Side-chain changes in a nanobody directed at HypA

The target was HypA, a nickel metallochaperone for hydrogenase maturation, from Dethiobacter alkaliphilus.

Target sequence: MHELSLISEVIEQVSRDACERGIEKVNSVTLTIGSLSHVQPDSLQFCFDLAKQQTILHDAALEIIKKEGNQLEIVEYEGEQAHGEHSC

Starting nanobody (VHH): EVQLVESGGGLVQPGGSLRLSCAASGGTSGEYIMGWFRQAPGKEREFVAAIMVELGLTAYADSVKGRFTISADNSKNTAYLQMNSLKPEDTAVYYCAKLNLAGYIDWGQGTLVTVSS

Backbone model:
Amino acid sequence: MHELSLISEVIEQVSRDACERGIEKVNSVTLTIGSLSHVQPDSLQFCFDLAKQQTILHDAALEIIKKEGNQLEIVEYEGEQAHGEHSC
Amino acid sequence: EVQLVESGGGLVQPGGSLRLSCAASGGTSGEYIMGWFRQAPGKEREFVAAIMVELGLTAYADSVKGRFTISADNSKNTAYLQMNSLKPEDTAVYYCAKLNLAGYIDWGQGTLVTVSS
Repeated sequence: MHELSLISEVIEQVSRDACERGIEKVNSVTLTIGSLSHVQPDSLQFCFDLAKQQTILHDAALEIIKKEGNQLEIVEYEGEQAHGEHSC
Repeated sequence: EVQLVESGGGLVQPGGSLRLSCAASGGTSGEYIMGWFRQAPGKEREFVAAIMVELGLTAYADSVKGRFTISADNSKNTAYLQMNSLKPEDTAVYYCAKLNLAGYIDWGQGTLVTVSS
């Protein structure tokens, strides 16, 4: 499943970066997908909603922006800082 | 080609329950995701619940967590949505969805759920 693999990679990268920055809960993720890619936004959303469970992204909204090109990029994410002990 | 057959929609009072069924045919087994979306009048279609059948992973929209339960019978290629503690804001057309191996979503015809006093 191409979209599930892509979304799993996104969640992993955001989780790792968030952990390094002391972010314990991710509220939103913004992606761009290339207009030349065969990646379907609805399929990414479906996979994101499934794969985000039991991660720090469990409450996160996914925003998908189509842009010129053929790459998937994580543009930004927004989250909340840890309030206690934090471990990667 | 995948065909999705939905059933179980109807009119129910607030606090009531309904069970939706979605039988899929013509697809392939394996890494296989089924789910439900809904569309209320004047709103965009929104995610409700999904299950990855082979792994038993489930996901729910925040608005339905604790009230709705998705399940699947792998032998029948059927997904079920048990909807409990229904609220007027759950009123919508509920669409079964299956993510195929090519990355497209196959959609059911939709079944209307109305929650009204």

The site lay mostly on helices, spanning target residues E3 to S8 and D42 to Q53, with M1 and Q40 in loops. Both chains were numbered sequentially, without an antibody numbering scheme. All structures were predicted, and every outcome came from scoring those models, with nothing measured. Changes always refer to the nanobody. The starting design, which could not be placed reliably on the target, served as the first running best.

(1) The first variant combined I33→V in CDR1 with M52→N in CDR2; without a reliable pose, neither original residue had assignable contacts. It scored above the starting design and became the running best. V33 now lay against target F46 and L50, while N52 grazed target L4 and L50. Smaller side chains may have let the loops settle onto this hydrophobic patch, though the two changes could not be separated.

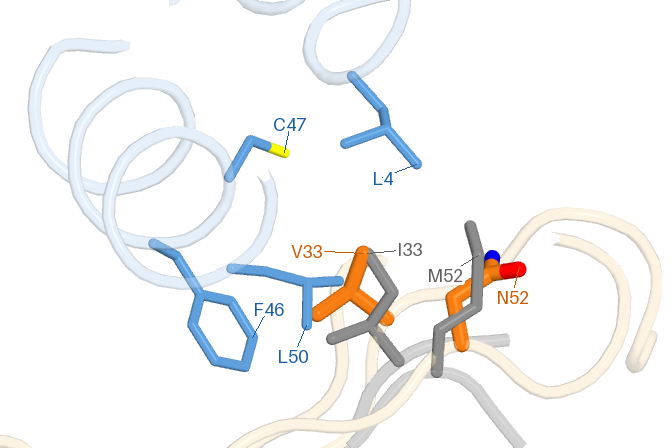
I33→V and M52→N near target L4, F46, C47 and L50, with old side chains in gray, new ones in orange and target residues in blue. In every panel, a dashed line is a polar contact in that particular model; the description keeps to bonds found in a majority of the models.

(2) E31→D shortened a CDR1 side chain that had no consistent target contact. The variant scored above the running best and replaced it. D31 brushed target M1, and the nanobody's L99 gained packing against the same methionine. Holding the carboxylate closer to the backbone may have helped the loops accommodate the target's N-terminus.

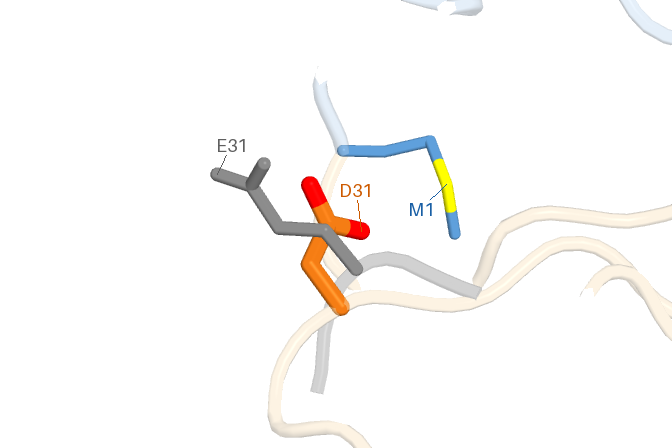
E31→D beside target M1.

(3) In CDR3, L99→I altered a residue that rested on target M1, S43 and F46. The change was kept, having scored above the running best. I99 retained those partners, and the nanobody's L57 now reached target A51. Branching nearer the backbone perhaps adjusted the fit while preserving hydrophobic character.

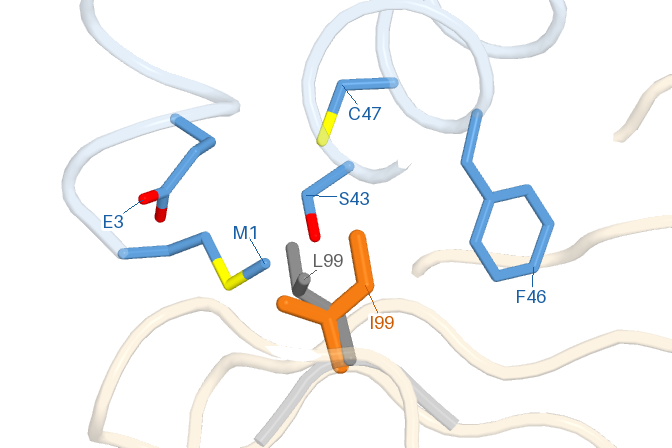
L99→I among target M1, E3, S43, F46 and C47.

(4) Y32→E, I51→L and L55→I were made together. Y32 had no persistent contact, I51 grazed target L50, and L55 leaned on target L4. This variant scored far below the running best and was discarded. No reliable pose remained, so contacts could not show whether the added charge or the reshaped aliphatic side chains were responsible.

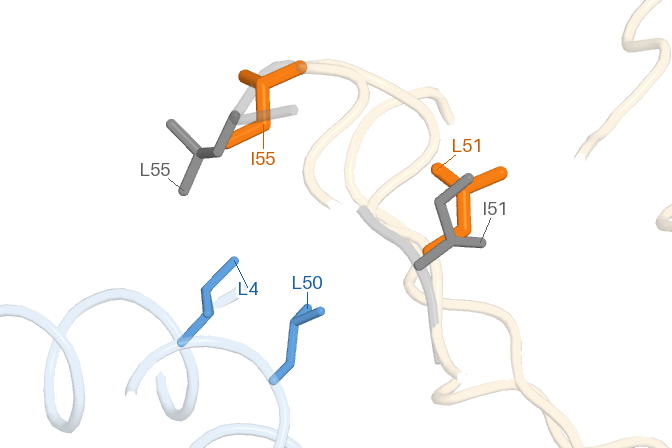
L55→I and I51→L near target L4 and L50.

(5) The next variant carried S29→F, V53→I, L55→W and L101→D. Of the old residues, only L55 made a consistent contact, with target L4. Scoring above the running best, the set was carried forward. W55 spread across target L4, S5 and S8, whereas F29, I53 and D101 found no lasting partner. The broad indole ring plausibly covered more of this helix than leucine had, but its contribution was not isolated.

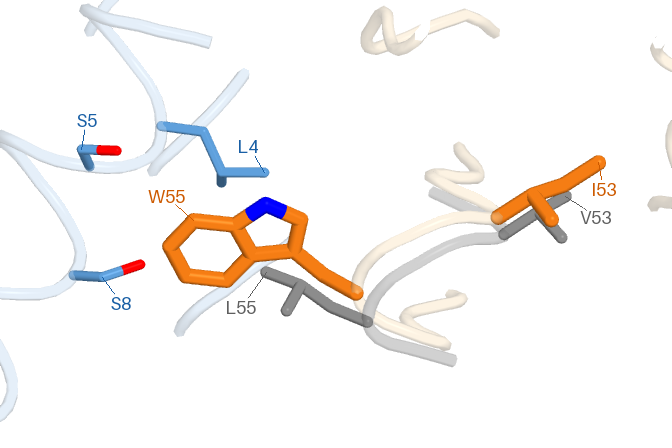
L55→W and V53→I, with target L4, S5 and S8.

(6) W55→M and A59→Y changed CDR2 where W55 covered target L4, S5 and S8 and A59 sat against target L50 and Q53. The pair scored far below the running best and was dropped. The complex was no longer modelled with confidence. Methionine may have supplied too little flat surface, or tyrosine may have been too large for a space that alanine already filled.

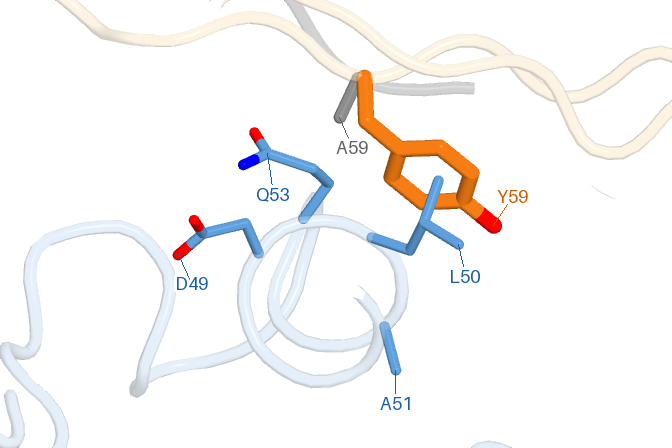
A59→Y near target D49, L50, A51 and Q53.

(7) Y32→W, G35→L and I99→M were introduced at once. Y32 had skimmed target M1, G35 had skimmed target F46, and I99 had pressed against target M1, S43 and F46. The running best stayed in place, as the variant scored far below it and had no dependable pose. Crowding near target F46 by the new leucine was one possibility, although any of the changes could have contributed.

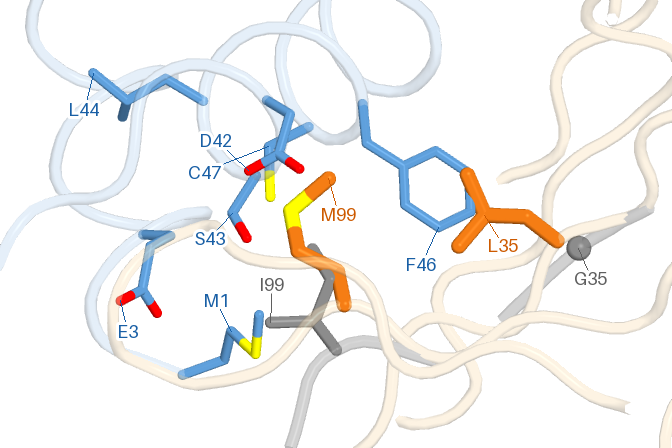
I99→M and G35→L, laid onto the earlier design's pose, near target M1, S43, F46 and C47.

(8) This variant combined I51→L, T58→A, A97→S and I105→R. I51 and T58 lightly met target L50, with T58 also near target Q53; A97 lay against target F46, and I105 against target D42, S43 and F46. It scored far below the running best and was rejected. No credible placement was found. Arginine might in principle pair with target D42, but both CDR3 changes put polar groups where nonpolar ones had met the phenyl ring, a likely cost. I51→L, shared with variant 4, also remained suspect.

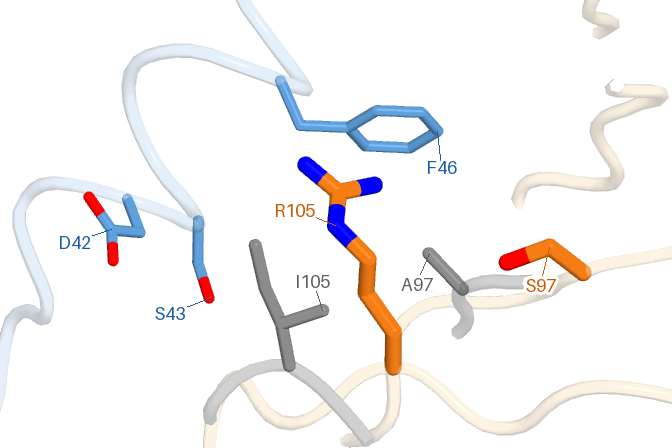
I105→R and A97→S near target D42, S43 and F46.

(9) D31→M replaced the aspartate that brushed target M1. The result scored far below the running best, so D31 was retained. M31 made no stable contact, the nanobody's V33 and I99 lost their packing on target M1, and its L57 lost target A51. Since aspartate outscored both glutamate and methionine, a short acidic side chain appeared to support the surrounding fit despite its slight direct contact.

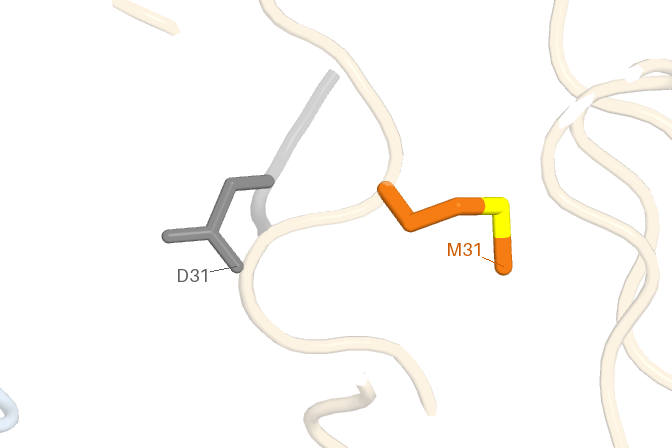
D31→M, with the old binder laid onto the new pose and no target residue close enough to be drawn.

(10) Y32→A and M34→W accompanied the reversion I99→L. Y32 had grazed target M1, M34 had grazed target F46, and I99 had rested on target M1, S43 and F46. Together they scored above the running best and were adopted. Each new residue kept its predecessor's contacts, while the nanobody's A50 and A97 no longer packed against target F46. The contacts did not explain the gain, nor was leucine shown to be better than isoleucine at position 99.

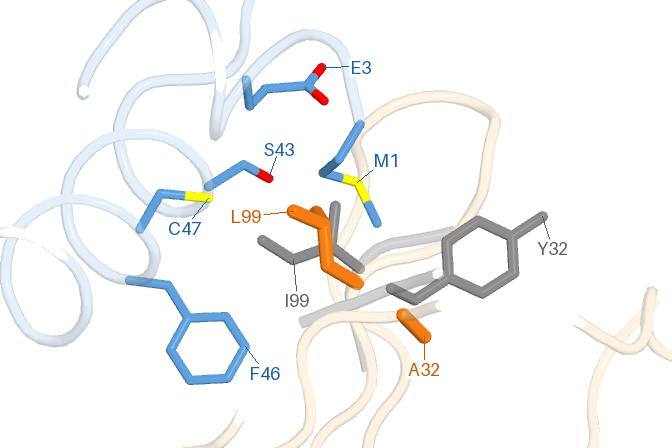
I99→L and Y32→A near target M1, E3, S43, F46 and C47.

(11) L99→N placed an amide where leucine had nestled against target M1, S43 and F46. It scored far below the running best and was not kept. A reliable pose was lost with this change alone. Asparagine is close to leucine in size, so the likely problem was a polar group between the target's methionine and phenylalanine.

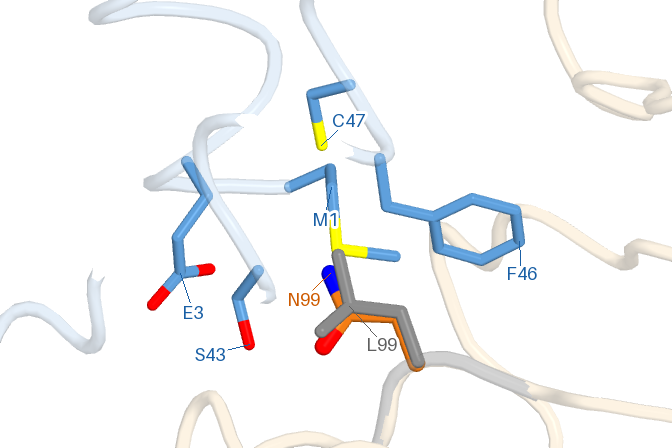
L99→N, laid onto the earlier design's pose, among target M1, E3, S43, F46 and C47.

(12) G35→S, A97→T and L99→F enlarged residues around target F46, which G35 and A97 touched lightly and L99 met closely, along with target M1 and S43. The combination was set aside after scoring far below the running best. Its placement was uncertain. The added bulk may have left too little room for the target's ring, but no single change could be blamed.

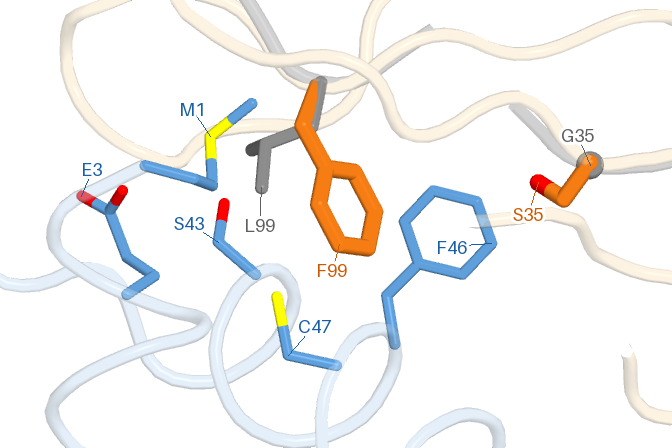
L99→F and G35→S, laid onto the earlier design's pose, near target M1, S43, F46 and C47.

(13) I53→V restored the original residue at a CDR2 position with no regular target contact. The variant scored about level with the running best, which kept I53. V53 likewise stayed clear of the target, suggesting that V53→I had added little in variant 5.

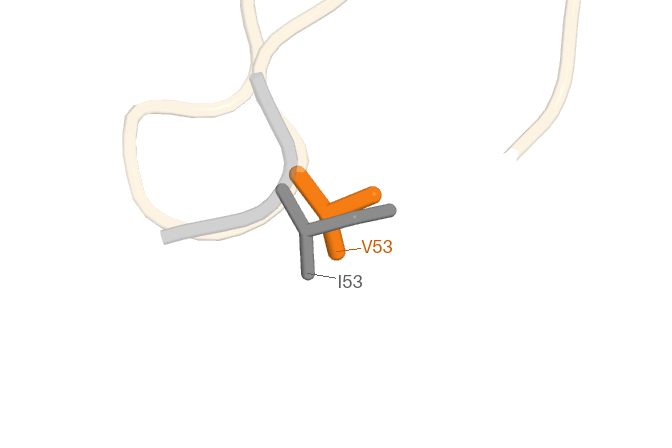
I53→V, with no target residue close enough to be drawn.

(14) N52→L, W55→D and L57→S altered CDR2 residues that all lay against target L4. W55 also covered target S5 and S8, and L57 met target L50 and A51. This set scored far below the running best and was abandoned. The model gave no trustworthy pose. Small polar residues at 55 and 57 probably stripped hydrophobic cover from the target's leucines, while the effect of L52 could not be distinguished.

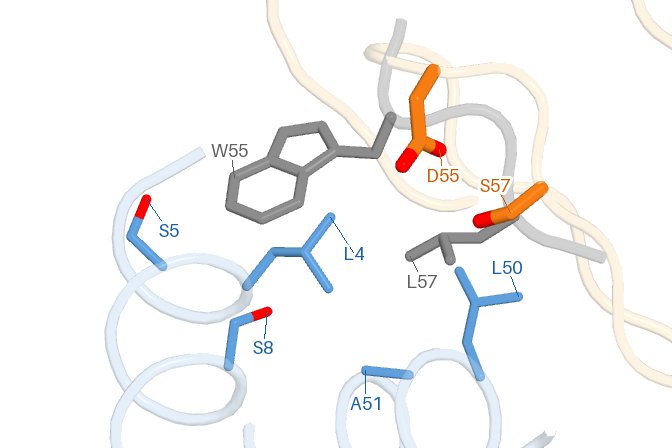
W55→D and L57→S, laid onto the earlier design's pose, near target L4, S5, S8, L50 and A51.

(15) G35→N added a polar side chain where glycine just reached target F46. Far below the running best in score, it was discarded. The nanobody could no longer be placed confidently, which pointed to a lack of space or an unfavorable amide beside the ring.

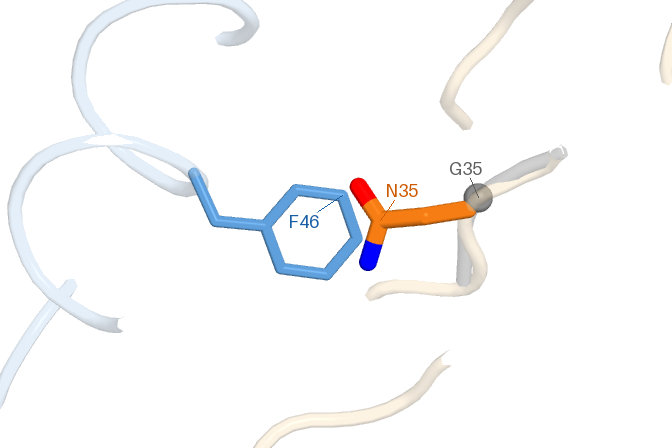
G35→N, laid onto the earlier design's pose, beside target F46.

(16) G35→M put a flexible, nonpolar side chain at the same glycine bordering target F46. It scored far below the running best, and G35 was retained. Again no reliable pose emerged. Leucine, serine, asparagine and methionine had all appeared here in low-scoring variants, the last two as sole changes, so limited space was a likelier explanation than polarity.

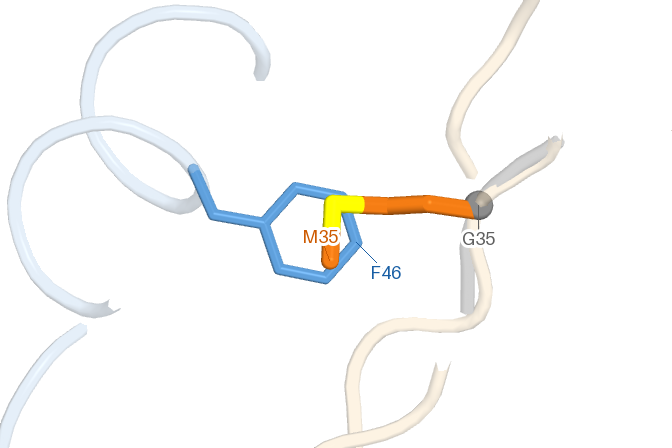
G35→M, laid onto the earlier design's pose, beside target F46.

Variant 10 was the best overall, scoring far above the start with a confidently predicted interface. It carried S29→F, E31→D, Y32→A, I33→V, M34→W, M52→N, V53→I, L55→W and L101→D.

Final nanobody: EVQLVESGGGLVQPGGSLRLSCAASGGTFGDAVWGWFRQAPGKEREFVAAINIEWGLTAYADSVKGRFTISADNSKNTAYLQMNSLKPEDTAVYYCAKLNDAGYIDWGQGTLVTVSS

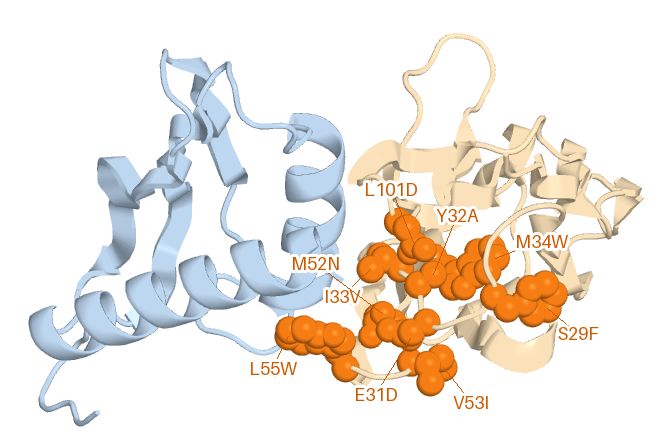
The final complex, with the target in pale blue, the nanobody in pale orange and side chains differing from the start as orange spheres.

The predictions favored close hydrophobic cover of target M1, L4, F46 and L50. Nanobody V33, framework F37, L99 and I105 surrounded target F46, with leucine or isoleucine suiting position 99 and glycine apparently leaving room at 35. In CDR2, the best model used small alanines at 50 and 59 against target L50, a compact N52 against target L4, a broad W55 along target L4, S5 and S8, and an aliphatic L57 bridging both leucines. Polar contacts came from the G103 backbone and Y104, which hydrogen-bonded to target S43 and Q40, respectively; neither position was varied. Aspartate was preferred at 31.

The clearest changes to avoid for predicted binding were a side chain at 35, asparagine at 99 and methionine at 31. Bulk at 59, polar residues at 55, 57, 97 or 105, and leucine at 51 also warranted caution, although these were examined only in combination.